Designing a nanobody against Cmr5

The target is the bacterial CRISPR type III-B/RAMP module-associated protein Cmr5.

Target sequence: MSLTTRNKLEQGRAAMAYRYAEEGARLSKKKEYKSYVKKMPMMIKVNGLGAAVAFAFSKGAKNGEPSKDTPWGLIYHQLAEWVSTEKQLVSLGQKSFANALTELDSAQYRAVTNEVLALLNWMRRFSEGLIEGESEDI

Starting nanobody, numbered sequentially along the chain: QVQLVESGGGLVQAGGSLRLSCAASGSTSLIVFVGWYRQAPGKERELVAAILFGEGKAYYADSVKGRFTISRDNAKNTVYLQMNSLKPEDTAVYYCAALAINSPGFYWGQGTQVTVSS

Predicted starting complex, target first:
């Protein structure tokens, strides 16, 4: 991949990550959102993408569905939109994002994992700039 | 690394205009985002306007839409904030901030004071 092509790819991630972090900054629990975006890359590296996304699903649920009004639920939906609608790396159909990840082959799973980690890195940077202070929630 | 220098702040009467400049130097070719932030005494820092270099799209806080315009001049490595119809509530220190590919975080300028009198 050329340096120019990589720079354009990063510019696209940065643009969407800004919008996602701005949504997070509007949450009443914005400091938790910032904390969780900072933590999720390690969760993915240690436990795998599927487990990290299932955790976000569970922690972000209201009435059994991830809610955009919660920090984990918002992150879940943002990652789903990015990899499915924007990057078209995952086809959801009627499946939840967490379920669709279980059906990927190894090459697809690695590609989605790398893309999610790259996006989260930008989301972290923007969250640090848009959201003051730190959450005491660990 | 990137250094940012703001200029153009000052004292202005309500209804007046100012243009702030954010001149970037150093490794500027990788900048992907420049934002103008402001902070009034005792308040949280807020993003006022931003420009994303890849798509060239501008974003504005609701409190300044229609009054402020962010723009850039790539030849001069400078981002501008045109502030029209200024209100006393716009009084703050205005900071320029940038984010670059592979940077560890935001680069910040030192700030420029804007004071809007009645």
């Amino acid at each position: 991949m050329s340096l120019t092509t990589r720079n354009k790819l990063e510019q696209g991630r940065a643009a969407m990550a800004y919008r996602y972090a701005e949504e997070g900054a509007r949450l009443s629990k914005k400091k938790e959102y910032k904390s969780y975006v900072k933590k999720m890359p390690m969760m993915i590296k240690v436990n795998g993408l599927g487990a990290a996304v299932a955790f976000a699903f569970s922690k972000g649920a209201k009435n059994g569905e991830p809610s955009k009004d919660t920090p984990w639920g918002l992150i879940y939906h943002q990652l789903a939109e990015w990899v499915s609608t924007e990057k078209q790396l995952v086809s959801l159909g009627q499946k939840s994002f967490a379920n669709a990840l279980t059906e990927l082959d190894s090459a697809q799973y690695r590609a989605v994992t790398n893309e999610v980690l790259a996006l989260l890195n930008w989301m972290r940077r923007f969250s640090e700039g848009l959201i003051e202070g730190e959450s005491e929630d660990i | 690394q990137v250094q940012l220098v703001e200029s153009g702040g000052g004292l202005v009467q309500a209804g007046g205009s100012l243009r702030l400049s954010c001149a970037a130097s150093g490794s500027t070719s990788l900048i992907v985002f420049v934002g103008w932030y402001r902070q009034a005494p005792g308040k949280e820092r807020e993003l006022v306007a931003a420009i994303l270099f890849g798509e060239g799209k501008a974003y504005y806080a609701d409190s300044v839409k229609g009054r402020f315009t962010i723009s850039r001049d790539n030849a001069k490595n400078t981002v501008y904030l045109q502030m029209n119809s200024l209100k006393p509530e716009d009084t703050a220190v205005y900071y320029c901030a940038a984010l670059a590919i592979n940077s560890p975080g935001f680069y910040w300028g030192q700030g420029t004071q804007v004071t809007v009198s009645s």

All structures here are computed models, so each binding outcome is a prediction rather than a measurement.

Trial 1. Glutamine in place of Ala100 and glutamate in place of Phe106, both in the nanobody's CDR3 loop, give a predicted loss against the starting design, our first baseline. Ala100 only grazes the target, while Phe106 rests on target Phe126 and Gly129. A charge may suit that nonpolar patch poorly, but the variant has no reliable pose to check.

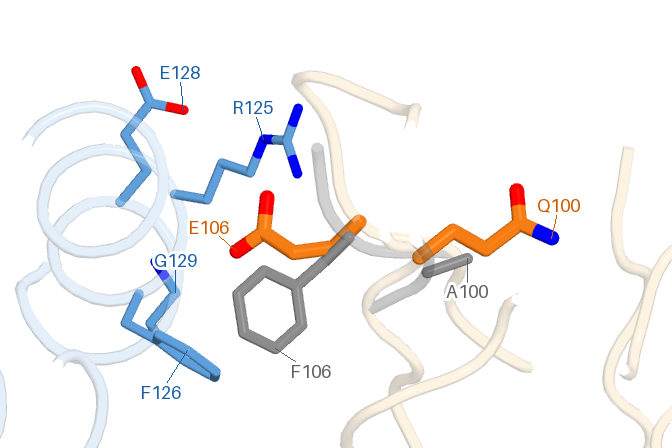
Glutamate in place of Phe106 and glutamine in place of Ala100, overlaid on the baseline pose, with old side chains gray, new ones orange and target residues, including Phe126 and Gly129, blue. Here and below, any dashes link polar atoms that lie close in one sampled model; the text follows the consensus of the predictions, so the two can differ.

Trial 2. Asparagine in place of Gly56 in CDR2 and tyrosine in place of Ile101 in CDR3 are predicted to diminish binding. Gly56 has no steady partner, whereas Ile101 fits against target Asn7 and Glu10. A ring may be too bulky there, though the new contacts are uncertain.

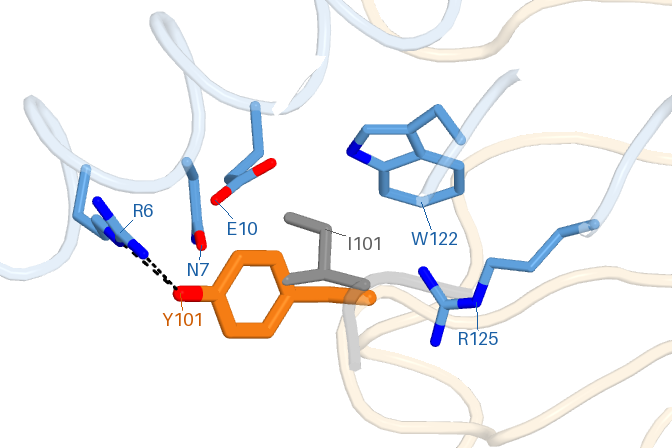
Tyrosine in place of Ile101, near target Asn7, Glu10 and Arg125.

Trial 3. Isoleucine in place of Tyr59, serine in place of Asn102 and leucine in place of Phe106 are predicted to be deleterious. In the baseline, CDR2's Tyr59 lies against target Tyr18, Phe106 covers target Phe126, and Asn102 brushes target Arg125. The variant cannot be placed reliably, but removing two contacting rings is a plausible cost.

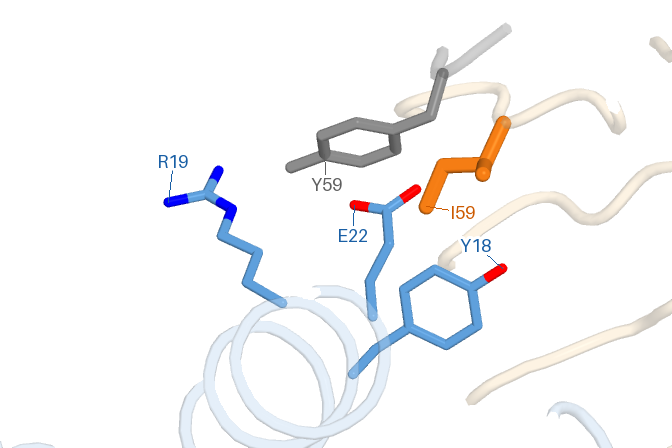
Isoleucine in place of Tyr59, with target Tyr18, Arg19 and Glu22.

Trial 4. Leucine in place of Phe53 and tyrosine in place of Phe106 bring a large predicted gain and become the baseline. Position 53, in CDR2, holds no steady contact either way. Tyr106, with its added hydroxyl, hydrogen bonds to the backbone of target Arg125 and rests on that residue and Gly129. Nanobody Ala100 and Ser103 also gain hydrogen bonds to target Arg125, although Val32 leaves target Ala14 and Arg45 loses a backbone hydrogen bond to target Glu132. The contacts point toward the tyrosine, but the mutations are not tested separately.

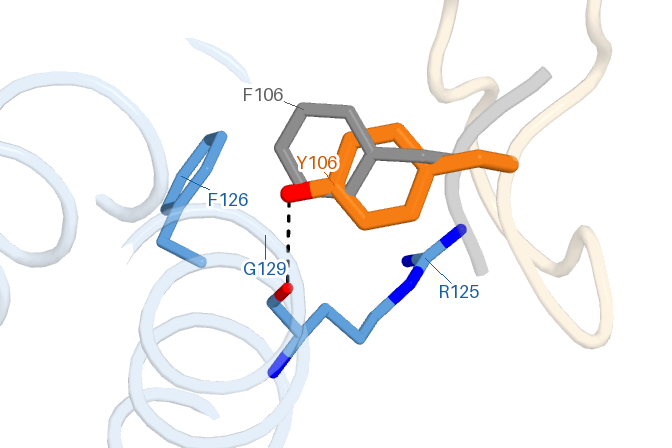
Tyrosine in place of Phe106, beside target Arg125, Phe126 and Gly129.

Trial 5. Glutamate in place of Leu99, alanine in place of Ile101 and threonine in place of Ser103 produce a large predicted loss. These CDR3 positions all engage the target: Leu99 at target Trp122, Arg125 and Phe126, Ile101 at target Asn7 and Glu10, and Ser103 at target Arg125. No dependable pose emerges. Burying a carboxylate among aromatic rings could be costly, as could shortening the isoleucine.

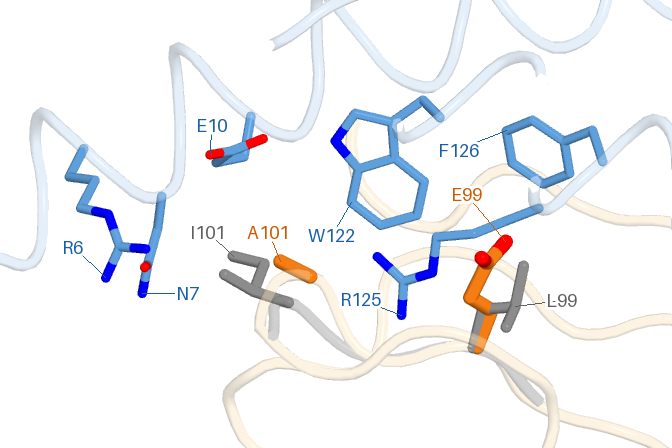
Alanine in place of Ile101 and glutamate in place of Leu99, overlaid on the baseline pose near target Asn7, Trp122 and Phe126.

Trial 6. Asparagine in place of Gly56 and aspartate in place of Tyr59 are predicted to be neutral, so the baseline stays. Position 56 still has no steady contact. Tyr59 leans on target Tyr18 and Arg19 and hydrogen bonds to the latter. Asp59 touches and hydrogen bonds to target Tyr18 and forms a salt bridge with Arg19, but repulsion from nearby target Glu22 may cancel any benefit.

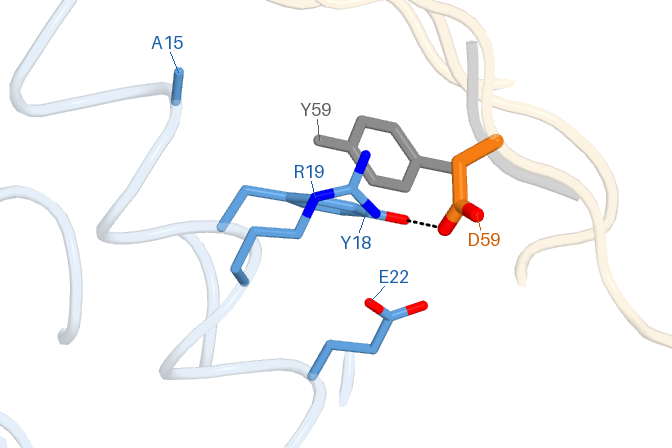
Aspartate in place of Tyr59, among target Tyr18, Arg19 and Glu22.

Trial 7. Aspartates in place of Glu55 in CDR2 and Asn102 in CDR3 are predicted to boost binding, and both carry forward. Position 55 gives up a salt bridge to target Arg19 and most of its contact with Ala15, while position 102 loses a hydrogen bond to target Arg6. Nanobody Val32 regains target Ala14, but the contacts do not readily explain the gain.

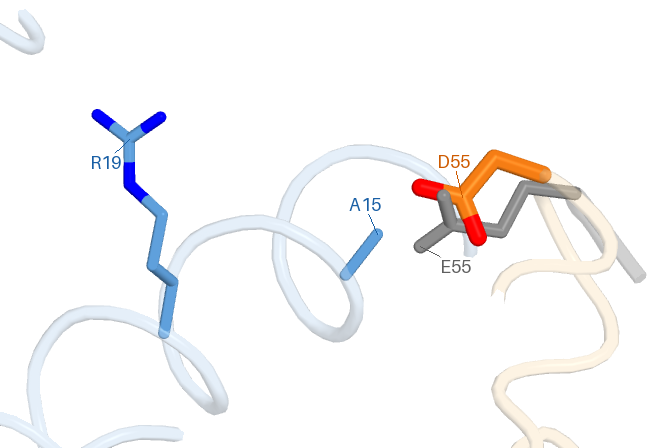
Aspartate in place of Glu55, with target Ala15 and Arg19.

Trial 8. Leucine in place of Phe33, proline in place of Leu53 and histidine in place of Tyr106 are predicted to be strongly deleterious. Phe33, in CDR1, spans target Tyr18 and Phe126, and Tyr106 holds target Arg125. Smaller side chains may fill these sites poorly, and proline could distort CDR2 even from a position without steady contacts. With no trustworthy pose, these remain guesses.

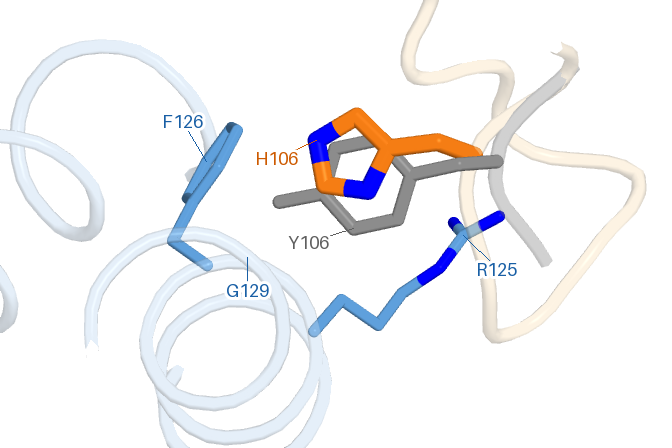
Histidine in place of Tyr106, overlaid on the baseline pose beside target Arg125, Phe126 and Gly129.

Trial 9. With valine in place of Ser29 in CDR1 and aspartate in place of Tyr59, the result is a predicted loss. Position 29 merely trades a glancing contact with target Ser2 for one with Asn7. Asp59 keeps the contact with target Tyr18 and adds a hydrogen bond, but again approaches target Glu22. The salt bridge of trial 6 is absent, which may leave that repulsion uncompensated.

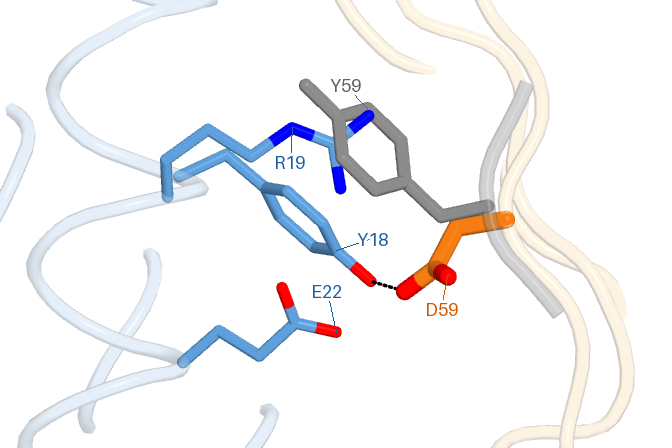
Aspartate in place of Tyr59, near target Tyr18, Arg19 and Glu22.

Trial 10. Glutamate in place of Gly54 and phenylalanine in place of Ile101 are predicted to diminish binding sharply. Gly54 skims target Gln11, while Ile101 sits against target Asn7 and Glu10 and makes a backbone hydrogen bond to Arg125. The variant's pose is unresolved. As in trial 2, a ring at 101 may crowd the site, though both trials also replace a CDR2 glycine.

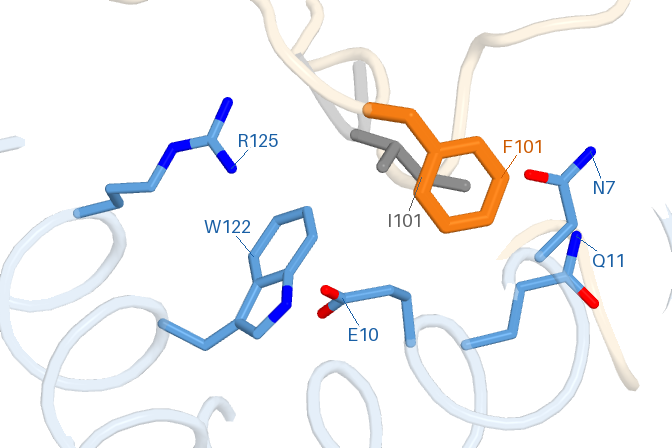
Phenylalanine in place of Ile101, with target Asn7, Glu10 and Arg125.

Trial 11. Valine in place of Ser29, glutamate in place of Asp55 and asparagine in place of Gly56 yield a predicted gain and form the new baseline. The restored Glu55 sits more fully against target Ala15, while Val29 and Asn56 have no steady partners. Nanobody Leu30 now meets target Asn7, but Val32 leaves target Ala14, and Ala100 and Ser103 give up hydrogen bonds to target Arg125. This mixed exchange offers no clear cause.

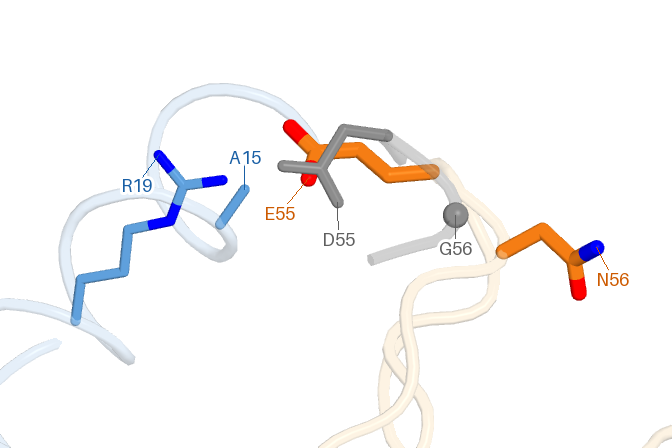
Glutamate in place of Asp55 and asparagine in place of Gly56, with target Ala15 and Arg19.

Trial 12. Leucine in place of Phe33 and valine in place of Leu52 lead to a large predicted loss. Both original residues press against target Tyr18, with Phe33 also reaching target Phe126 and Leu52 reaching target Ala15. Shrinking both probably leaves a gap in this hydrophobic cluster, although no reliable pose confirms it.

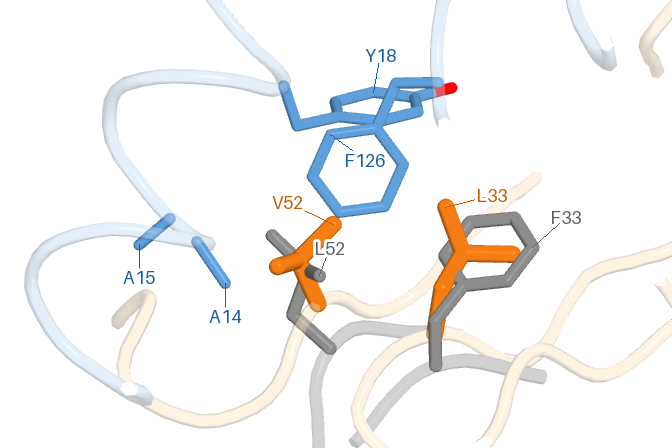
Valine in place of Leu52 and leucine in place of Phe33, around target Ala15, Tyr18 and Phe126.

Trial 13. Glycine in place of Ala50 in CDR2 and phenylalanine in place of Tyr106 are predicted to be strongly deleterious. Position 50 loses a faint contact with target Tyr18. Phe106 returns to target Phe126 and Gly129 without the hydrogen bond to Arg125, and a new contact between nanobody Leu47 and target Leu130 does not compensate. This mirrors trial 4 and strengthens the case for the hydroxyl, though the glycine may contribute.

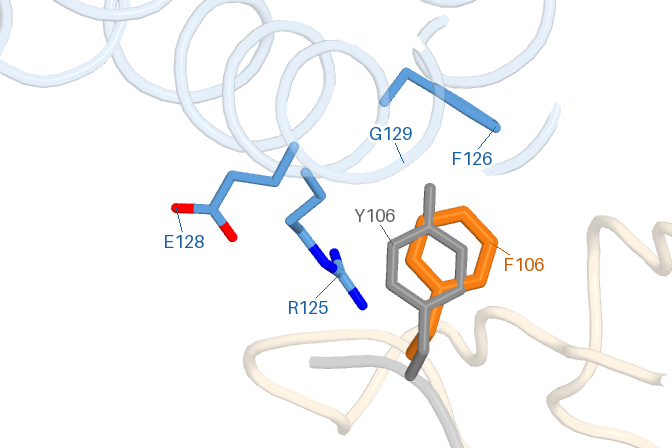
Phenylalanine in place of Tyr106, beside target Arg125, Phe126 and Gly129.

Trial 14. Methionine in place of Ala100, isoleucine in place of Ser103 and tryptophan in place of Tyr106 give a predicted loss. Met100 gains a backbone hydrogen bond to target Arg125, and Ile103 keeps one. Trp106 still bonds to that arginine's backbone and covers target Gly129, but no longer lies against the arginine. The fit of the ring may therefore matter alongside its hydrogen bond.

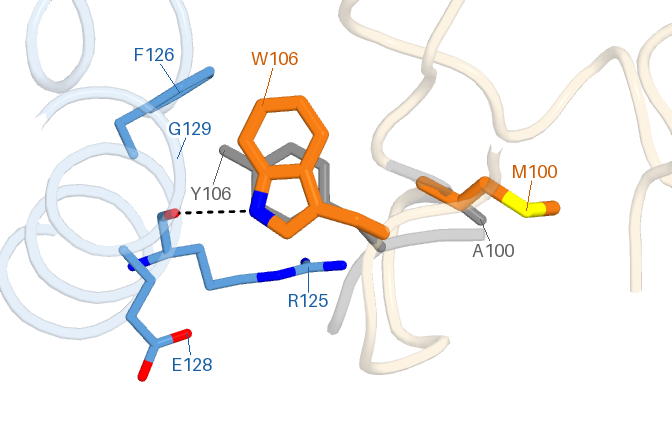
Tryptophan in place of Tyr106 and methionine in place of Ala100, near target Arg125 and Gly129.

Trial 15. Phenylalanine in place of Val29 and serine in place of Leu30 leave predicted binding about the same and are not kept. Ser30 loses the leucine's contact with target Asn7, which Phe29 only brushes. Nanobody Ala100 and Ser103 recover hydrogen bonds to target Arg125, perhaps balancing the change in CDR1.

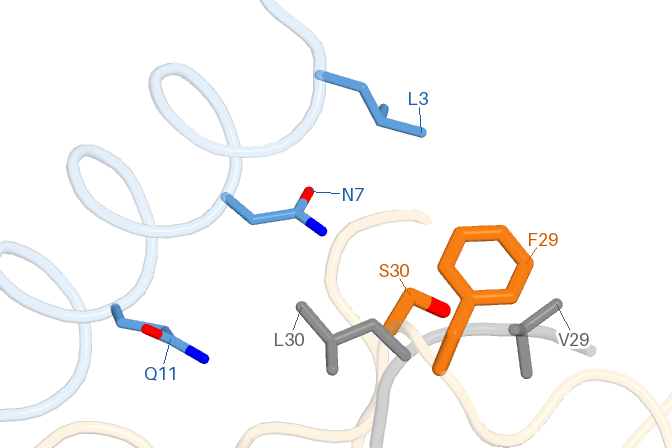
Serine in place of Leu30 and phenylalanine in place of Val29, with target Leu3, Asn7 and Gln11.

Trial 16. Aspartate in place of Lys57 in CDR2 and leucine in place of Tyr106 are predicted to diminish binding greatly. Lys57 hardly reaches target Arg19, whereas Tyr106 is closely engaged with target Arg125 and Gly129. The new contacts are uncertain, but leucine has neither ring nor hydroxyl, which may outweigh any benefit of an acid near target Arg19.

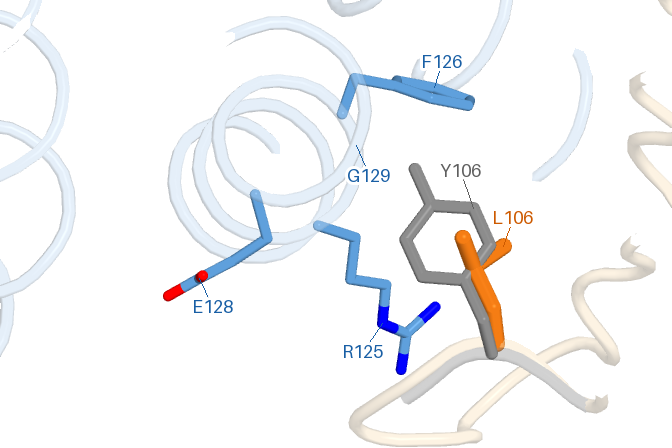
Leucine in place of Tyr106, overlaid on the baseline pose near target Arg125, Phe126 and Gly129.

Trial 17. Aspartate in place of Gly54, glutamate in place of Lys57 and arginine in place of Ile101 cause a large predicted loss. The nanobody adopts a different pose, in which Arg101 keeps none of the isoleucine's contacts. Asp54 grazes target Arg125, and Glu57 forms a salt bridge with target Arg13 while touching and hydrogen bonding to Trp122. These new interactions apparently cannot replace the original arrangement.

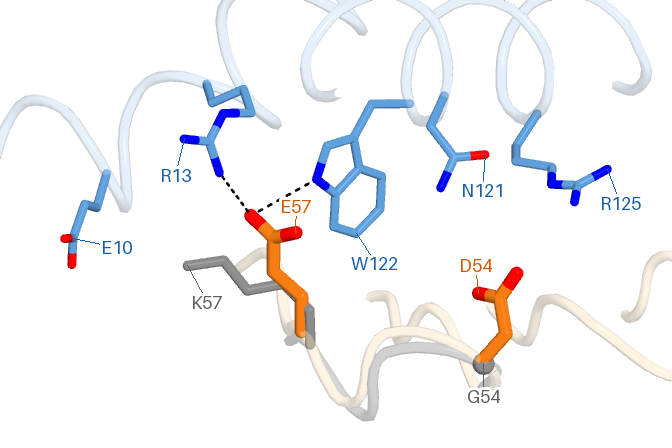
Glutamate in place of Lys57 and aspartate in place of Gly54, with the old binder overlaid on the new pose near target Arg13, Trp122 and Arg125.

Trial 18. Isoleucine in place of Leu30, methionine in place of Leu99 and arginine in place of Pro104 are predicted to be highly deleterious. Leu30 meets target Asn7, Leu99 nestles against target Trp122 and Phe126, and Pro104 skirts target Arg124 and Arg125. An arginine there could repel those positive charges or loosen CDR3, but the pose is unresolved and either hydrophobic swap could also matter.

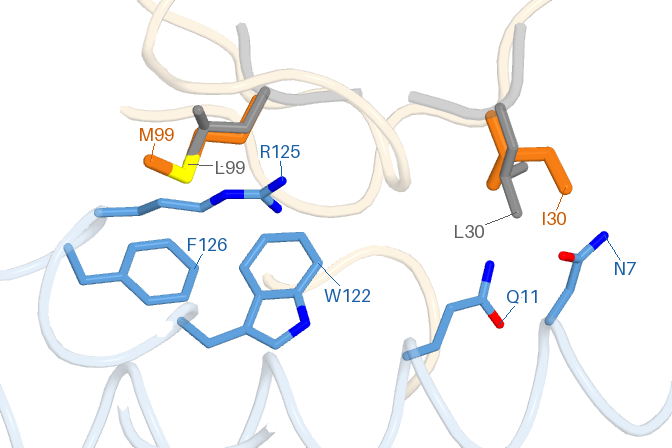
Methionine in place of Leu99 and isoleucine in place of Leu30, with target Asn7, Trp122 and Phe126.

The best design overall comes from trial 11: QVQLVESGGGLVQAGGSLRLSCAASGSTVLIVFVGWYRQAPGKERELVAAILLGENKAYYADSVKGRFTISRDNAKNTVYLQMNSLKPEDTAVYYCAALAIDSPGYYWGQGTQVTVSS

It differs from the start by Val29, Leu53, Asn56, Asp102 and Tyr106, which together give a large predicted gain and a confidently modeled interface.

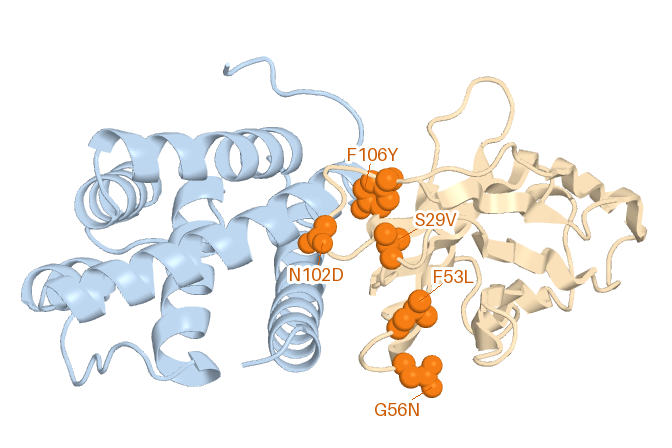
The final complex, with the target pale blue, the nanobody pale orange and side chains that differ from the start as orange spheres.

The predictions favor a binder that lays a hydrophobic core across the target's helices. Aromatic Phe33 bridges target Tyr18 and Phe126, aliphatic Leu52 and aromatic Tyr59 also meet target Tyr18, and aliphatic Val32 and Leu99 cover target Trp122. Ile101 supplies a branched side chain against target Asn7 and Glu10. In the framework, Tyr37 hydrogen bonds to the backbone of target Gly129 and Arg45 pairs with target Glu132, though neither is varied here.

The clearest predicted preference is for tyrosine at nanobody position 106, where it both rests on target Arg125 and hydrogen bonds to its backbone. Nanobody positions 29, 55, 56 and 102 appear more forgiving.

Because every trial combines mutations, the cautions are inferences too. The predictions favor keeping Phe33 and Leu52 at full size, and avoiding charge at nanobody position 99, rings or arginine at 101, replacements for Tyr106, and an uncompensated acid near target Glu22.